Designing a minibinder for a Bordetella transposase domain

This site on the transposase domain (DUF772) of Bordetella ansorpii posed a problem of mixed chemistry. Its helices and loops placed leucines, which favor burial, beside histidines, glutamines and arginines, which need water or hydrogen-bonding partners. Every structure and binding outcome described here was computed, with no laboratory measurement behind it.

Target sequence: MGRGKKRAGRPDDRAQGASIDLCKRRFSTRELNRHLGALLLLATKQPVLIDRYGQPYVWLVSHDTWVETGVTVDDYVSGRHPLVAVAATVDPIIDQHSTFLRNLKVRHRLQIPPGALLRALMLQALYSVPTEGALYDQIGSDMAFRRFVGLGIKERLWDLSRLTREMRVMLRSHHAVLVLQLLLRSAAPVAQRPENGLNLNGALVRAWMMRHREFDLSMPAREWLPGMV

Starting binder, 78 residues: GSILFILQVNGKVFSEEVPASKEALMKAARKAVEVFKDSLSEEEKKEILDFAEKYAGYKMASLWTPNFTVQFAVDDDD

Predicted complex (target, then binder):
């Protein structure tokens, strides 16, 4: 069954029982909209080309085909992205603490690399991500977030419950929080440059640090956080 | 437990994990000051050492200045 120009241009064809020829491998955006489920199922079997205005526009490919490509997150992240500049500051500091972080991973039986957990916390603070669920979803789908935490394009995203629990383990550790403060202090000037346009969420960071003050009530809050103002 | 000690001067970082004692903390602080001896004034060196001595025994303390950041935390029993 081929499609006619008339059927492609009619929004009411669904109401009239129109069908689509799944033997062809190129479809318009209108055909995609009207037959989404059928075209997604076809894409599990072979790549499907979607045309826009008669020109190649996007491919629908299966998950397995996507995984087999040689594409990396760096193919989709501009070198001018703010997180690229922030990572250049963060990476040496995390490398310097690698032995400590390895010991922390063993001590708390962490499944997620502690460096990735620190970077996830930084993303939450730099982008004011409102919930752990929203952060999780953005790490999974945003190539710049993926790159920043060190998760490859083909790597399976961690479980939400595991990410949430292990981020909280990091926030309860005095040593981990100390390293997190160092990272945020070092990264904030770079992130806040006009060309990068990020703004550190000071209220969130202060809330994290106030939890640690419950272990040492003898110090005034102002003396603990002078550089974060 | 143990102490994680950090001194940052002009973006450069000294970091050391040491036993949880005043003696070990002060030794780490003196090492850190020596590493940055050419980047710190005598007043700044004294300020770092005085900070470590004053807050020895605390679980976590930080002193942030425009020229340096010195901080430490004692590991939890857990």
């Amino acid at each position: 069954m081929g499609r006619g120009k008339k059927r492609a241009g009619r929004p009411d064809d669904r109401a009239q029982g129109a069908s689509i020829d799944l033997c062809k491998r190129r479809f318009s955006t209108r055909e995609l909209n009207r037959h989404l489920g059928a075209l997604l199922l076809l894409a599990t079997k072979q790549p499907v080309l979607i045309d826009r205005y008669g020109q190649p526009y996007v491919w629908l490919v299966s998950h397995d085909t996507w995984v087999e490509t040689g594409v990396t997150v760096d193919d989709y992240v501009s070198g001018r992205h703010p997180l690229v500049a922030v990572a250049a500051t963060v990476d040496p500091i995390i490398d310097q603490h690698s032995t400590f972080l390895r010991n922390l991973k063993v001590r708390h039986r962490l499944q997620i690399p502690p460096g990735a957990l620190l970077r996830a916390l930084m993303l939450q603070a730099l982008y004011s991500v409102p919930t752990e669920g929203a952060l999780y979803d953005q790490i999974g789908s945003d190539m710049a977030f993926r790159r920043f935490v060190g998760l490859g394009i083909k790597e399976r995203l961690w479980d939400l419950s595991r990410l949430t629990r292990e981020m909280r383990v990091m926030l309860r550790s005095h040593h981990a929080v100390l390293v997190l403060q160092l990272l945020l202090r070092s990264a904030a000037p770079v992130a806040q440059r006009p060309e990068n346009g990020l703004n550190l969420n000071g209220a969130l960071v202060r809330a994290w640090m106030m939890r640690h003050r419950e272990f040492d009530l003898s110090m005034p809050a102002r003396e603990w956080l002078p550089g974060m103002v | 437990g143990s102490i994680l000690f950090i001194l940052q001067v002009n973006g450069k970082v000294f970091s050391e994990e040491v036993p949880a004692s005043k003696e070990a903390l002060m030794k780490a602080a003196r090492k850190a000051v020596e590493v940055f001896k050419d980047s710190l004034s005598e007043e700044e060196k004294k300020e770092i050492l005085d900070f470590a001595e004053k807050y020895a025994g605390y679980k976590m303390a930080s002193l942030w200045t425009p020229n340096f950041t010195v901080q430490f935390a004692v590991d939890d029993d857990d």

The binder met the target mainly through its strands. Each mutant carried one swap in the template, meaning the best design so far. Residues belong to the binder unless marked as the target's.

The first swap, p.Met60His, replaced a strand 3 methionine that lay against target Leu178, His212 and Trp224. In simulations of the complex, the mutant was predicted to bind less favorably than the template, and it was dropped. His60 still touched target Leu178 and hydrogen-bonded to target Gln181, while Ile6 reached target His97, but position 60 lost its aromatic partners. A flexible, nonpolar chain probably suited this patch better than a polar ring.

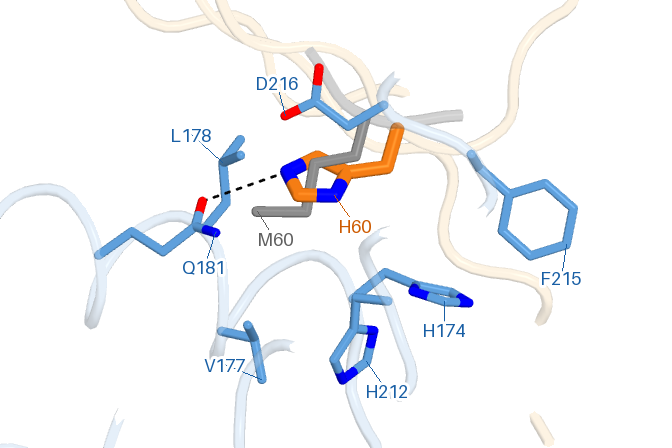
The p.Met60His site, with the old side chain gray, the new one orange and target residues blue, including Leu178, Gln181 and His212. Each close-up shows one of several predicted models, with close polar atoms joined by dashes; a bond that most other predictions lack is treated as absent in the text.

On strand 2, p.Ser15Ala altered a serine that touched and hydrogen-bonded to target His97. Given this swap, the model expected diminished binding, so serine stayed. Ala15 kept the contact but had no hydroxyl for the bond. That loss apparently outweighed a new backbone hydrogen bond from Val74 to target His174 and a salt bridge from Asp77 to target Arg107.

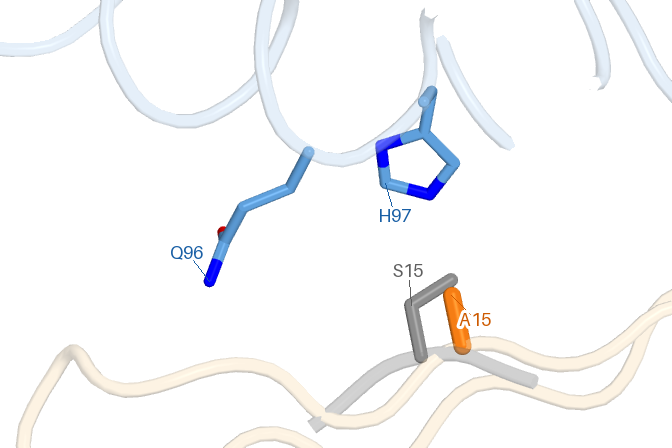
The p.Ser15Ala site with target Gln96 and His97.

Further along that strand, p.Glu17Asn changed a glutamate that only grazed target Phe100 and His175. Next to the template, the mutant was predicted to bind about equally well, and it was not adopted. Asn17 just brushed target His175, suggesting that neither charge nor length contributed much here.

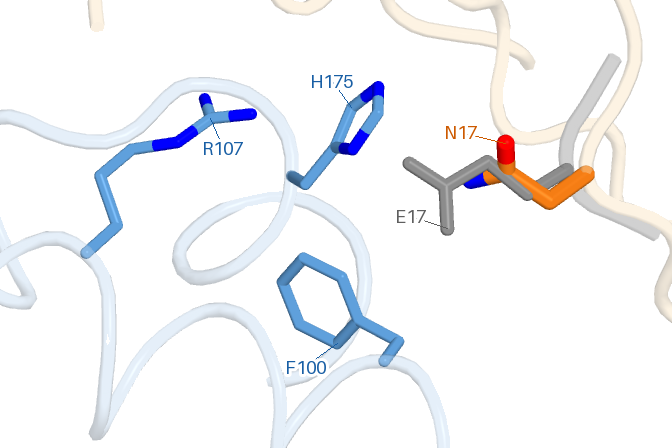
The p.Glu17Asn site with target Phe100, Arg107 and His175.

In helix 2, p.Tyr55His replaced a tyrosine with no lasting target contact. In simulations, the mutant's computed binding was about as favorable as that of the template, which was retained. His55 also found no steady partner, the likely reason that little changed.

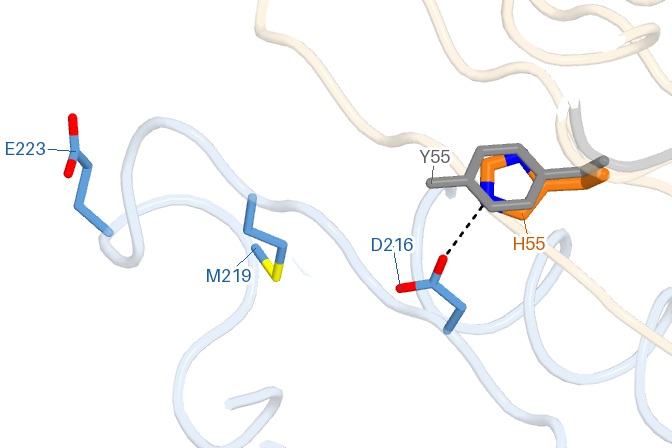
The p.Tyr55His site with target Asp216, Met219 and Glu223.

On strand 4, p.Val74Thr altered a valine at the fringe of target His174 and His175. The model expected improved binding, and this mutant became the template. Thr74 touched the same histidines just as lightly, so the contacts did not explain the gain. Chemically, threonine kept valine's strand-favoring branched shape while adding a hydroxyl.

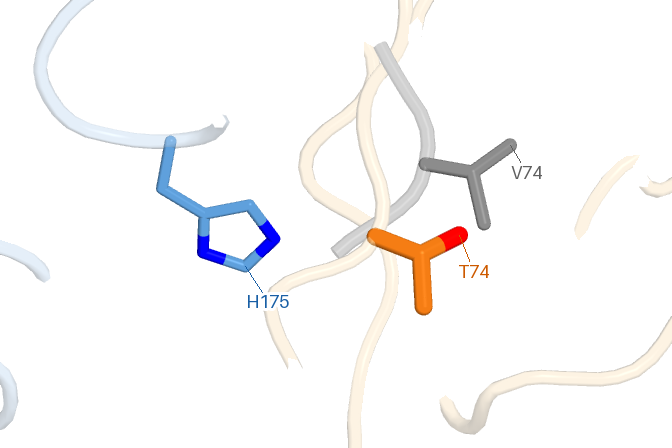
The p.Val74Thr site with target His175.

The swap p.Leu4Phe changed a strand 1 leucine nestled against target Phe100, His175 and Leu178, with a backbone hydrogen bond to that histidine. Next to the template, the mutant was predicted to bind far worse and was discarded. It could not be placed reliably on the target, leaving its contacts unknown. The rigid ring may have been too large for the space leucine filled.

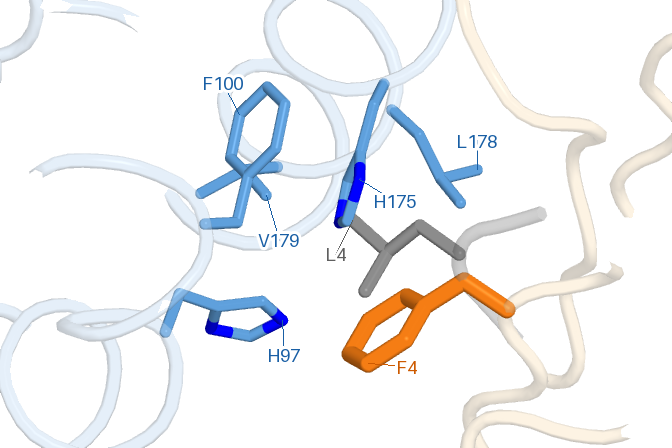
The p.Leu4Phe site with target residues including Phe100, His175 and Leu178.

In the loop after strand 4, p.Asp75His replaced an aspartate that formed a salt bridge with target Arg107 and met target His175 through packing and a backbone hydrogen bond. In simulations, the mutant was predicted to bind far less favorably, and aspartate stayed. His75 kept the histidine contacts and traded the salt bridge for packing and a hydrogen bond to the same arginine. Asp76 engaged target His174, but Leu4 lost its backbone bond to target His175. The ring may therefore have disturbed the seating of strand 1.

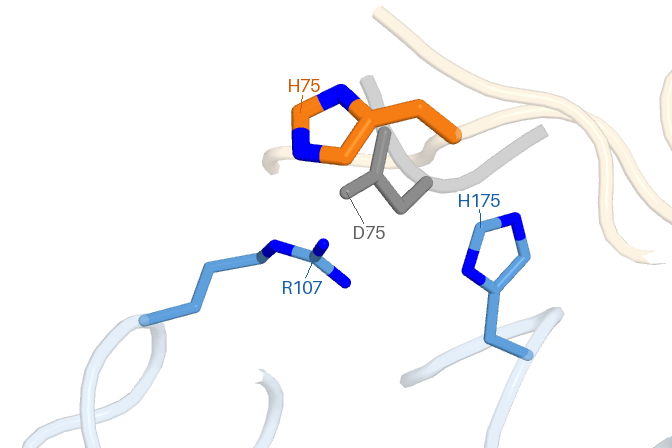
The p.Asp75His site with target Arg107 and His175.

Back on strand 4, p.Phe72Ser changed a phenylalanine that only skimmed target Leu178. Given this swap, the model expected greatly diminished binding, so the template stood. No dependable bound arrangement emerged. Such a light contact could hardly explain the loss, and the ring may instead have supported the binder's own fold.

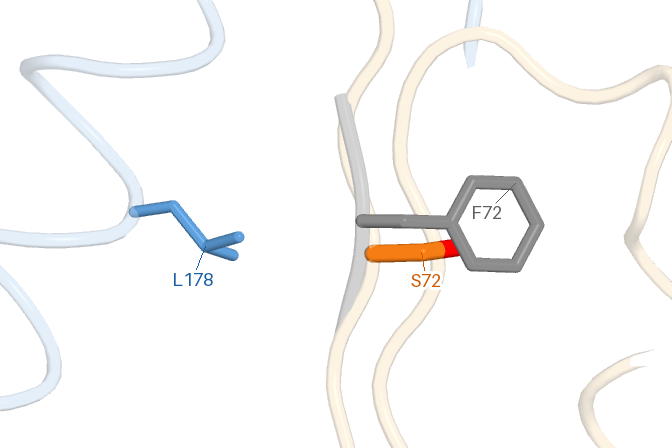
The p.Phe72Ser site with target Leu178.

The swap p.Glu17Trp revisited Glu17, which in the current template formed a salt bridge with target Arg107. Beside the template, this mutant was predicted to bind far worse and was set aside. Its position on the target was uncertain. Since uncharged asparagine had been tolerated, albeit in the earlier template, tryptophan's nonpolar bulk was a likelier cause than lost charge.

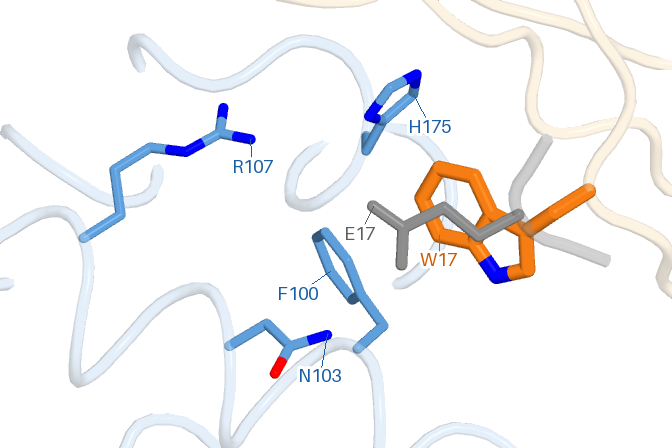
The p.Glu17Trp site with target Phe100, Asn103, Arg107 and His175.

Next, p.Tyr55His recurred, with Tyr55 now resting on target Ser218 and hydrogen-bonding to its backbone. In simulations, the mutant was again predicted to bind about as favorably as the template, and it was not kept. His55 held no steady contact, while Ser62 gained a hydrogen bond to target Gln181 and Asp77 a salt bridge with target Arg107. Perhaps these compensated, or the tyrosine's contacts were worth little.

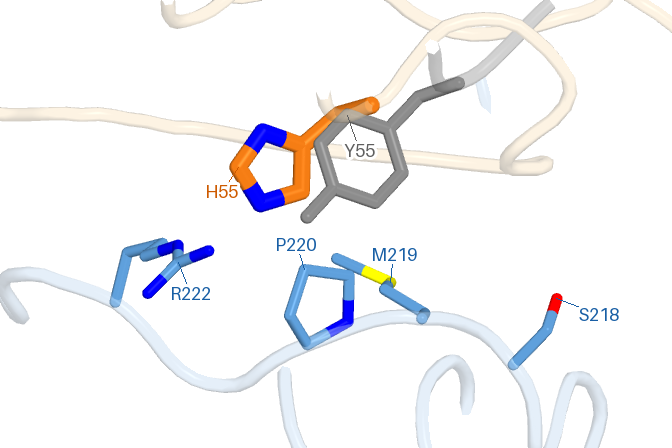
The p.Tyr55His site with target Ser218, Met219, Pro220 and Arg222.

With p.Met60Asp, a carboxylate replaced the methionine, which now lay against target Val177, Leu178, His212 and Phe215. The model expected diminished binding, and methionine remained. Asp60 hydrogen-bonded to target His174 and touched both it and target Phe215, but left the other partners. Val13 also lost its backbone hydrogen bond to target Gln96. As with histidine here, a new polar bond apparently could not repay the lost nonpolar packing.

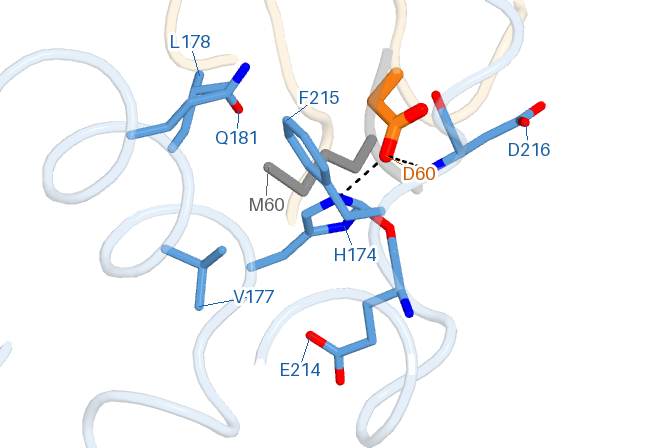
The p.Met60Asp site with target residues including His174, Val177, Leu178 and Phe215.

The swap p.Asp75Gln put a neutral amide in place of the aspartate that paired with target Arg107 and lay against target His175. Next to the template, the mutant was predicted to bind about equally well, so aspartate was retained. Gln75 lost the salt bridge, kept the packing and backbone bond to target His175, and hydrogen-bonded to target Ser173. The charge thus seemed replaceable, which pointed toward shape as histidine's problem.

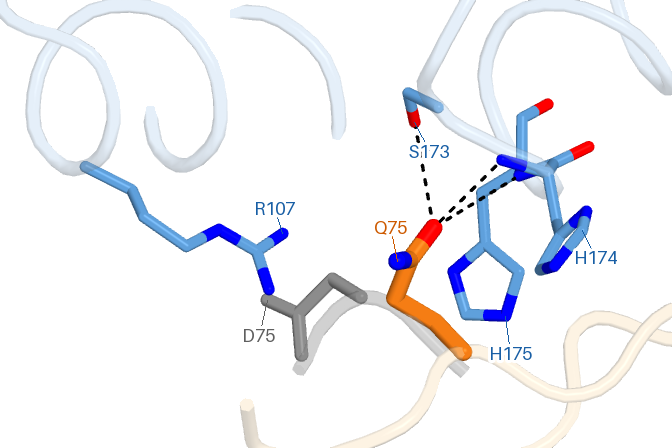
The p.Asp75Gln site with target Arg107, Ser173, His174 and His175.

On strand 3, p.Trp64Gln replaced a tryptophan spread across target Gln181, Arg185, Glu223, Trp224 and Leu225. In simulations, the mutant was predicted to bind more favorably, and it became the template, carrying Thr74 with it. Gln64 scarcely reached target Arg185, which gave up hydrogen bonds with Thr69 and the Thr65 backbone for new ones with Gln8 and Gln71. Asp76 gained contact with target His174, and Met60 lost contact with target Val177. Removing the large ring may have freed the arginine to find better partners.

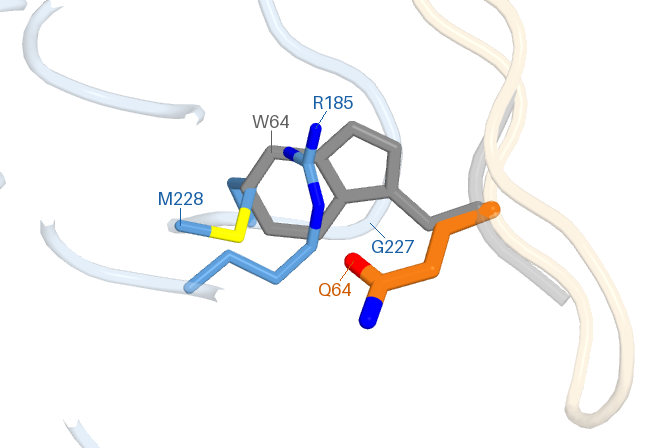
The p.Trp64Gln site with target Arg185, Gly227 and Met228, the old binder overlaid on the new pose.

One position along, p.Thr65Glu changed a threonine that no longer had a steady target partner. Given this swap, the model expected greatly diminished binding, and threonine stayed. Glu65 had no steady partner either, so the contacts offered no explanation. Added charge or the loss of a strand-favoring residue might have been responsible.

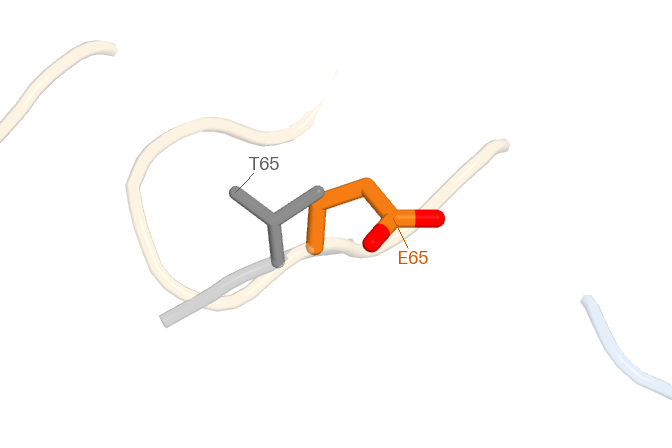
The p.Thr65Glu site, with no target residue near enough to draw.

On strand 4, p.Ala73Ser added a hydroxyl to an alanine that sat against target His174 and Leu178 and made a backbone hydrogen bond to target His175. Compared with the template, the mutant was predicted to bind better and was adopted. The binder shifted on the target, with Ser73 touching all three residues and hydrogen-bonding to target His175. Ser2 gained a hydrogen bond to that histidine, while Asp75 lost its backbone bond to it and Asp76 left target His174. Serine probably supplied a polar partner while staying small enough to pack, though the shift may also have contributed.

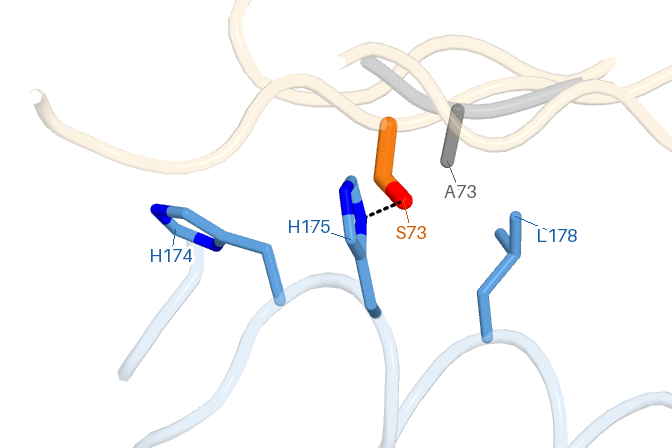
The p.Ala73Ser site with target His174, His175 and Leu178.

The best design overall was p.Trp64Gln + p.Ala73Ser + p.Val74Thr. It was predicted to bind far better than the start, with a confidently modelled interface.

Final sequence: GSILFILQVNGKVFSEEVPASKEALMKAARKAVEVFKDSLSEEEKKEILDFAEKYAGYKMASLQTPNFTVQFSTDDDD

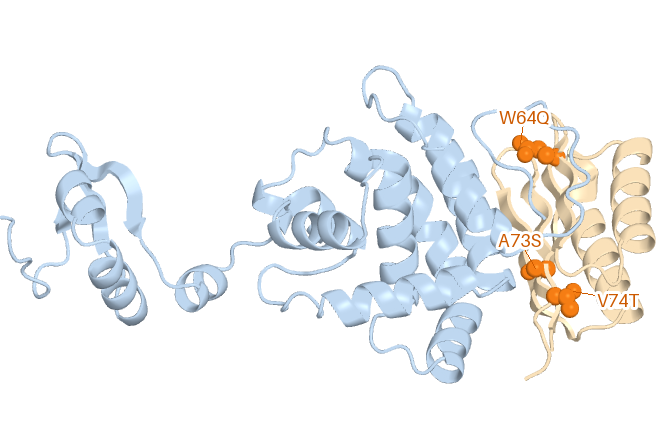
The final complex, with the target pale blue, the binder pale orange and side chains that differ from the start as orange spheres.

The predictions favored a nonpolar center, with Leu4, Ile6 and Met60 covering target Leu178, and Ile6 and Val13 covering target Leu182. Leucine was preferred to phenylalanine at position 4, and methionine to histidine or aspartate at 60, while positions 6 and 13 went untested. Around this center, the favored design used neutral hydrogen-bonding groups: Ser15 for target His97, Ser2 and Ser73 for target His175, and Gln8 and Gln71 for target Arg185. Of these, only the serines at 15 and 73 were compared with an alternative, and both beat alanine. Glutamine was favored over tryptophan at 64 and threonine over valine at 74, and position 75 accepted aspartate or glutamine. The predictions argued against bulky rings at 17 and 75, and favored keeping Phe72 and Thr65 even though they made little or no contact with the target.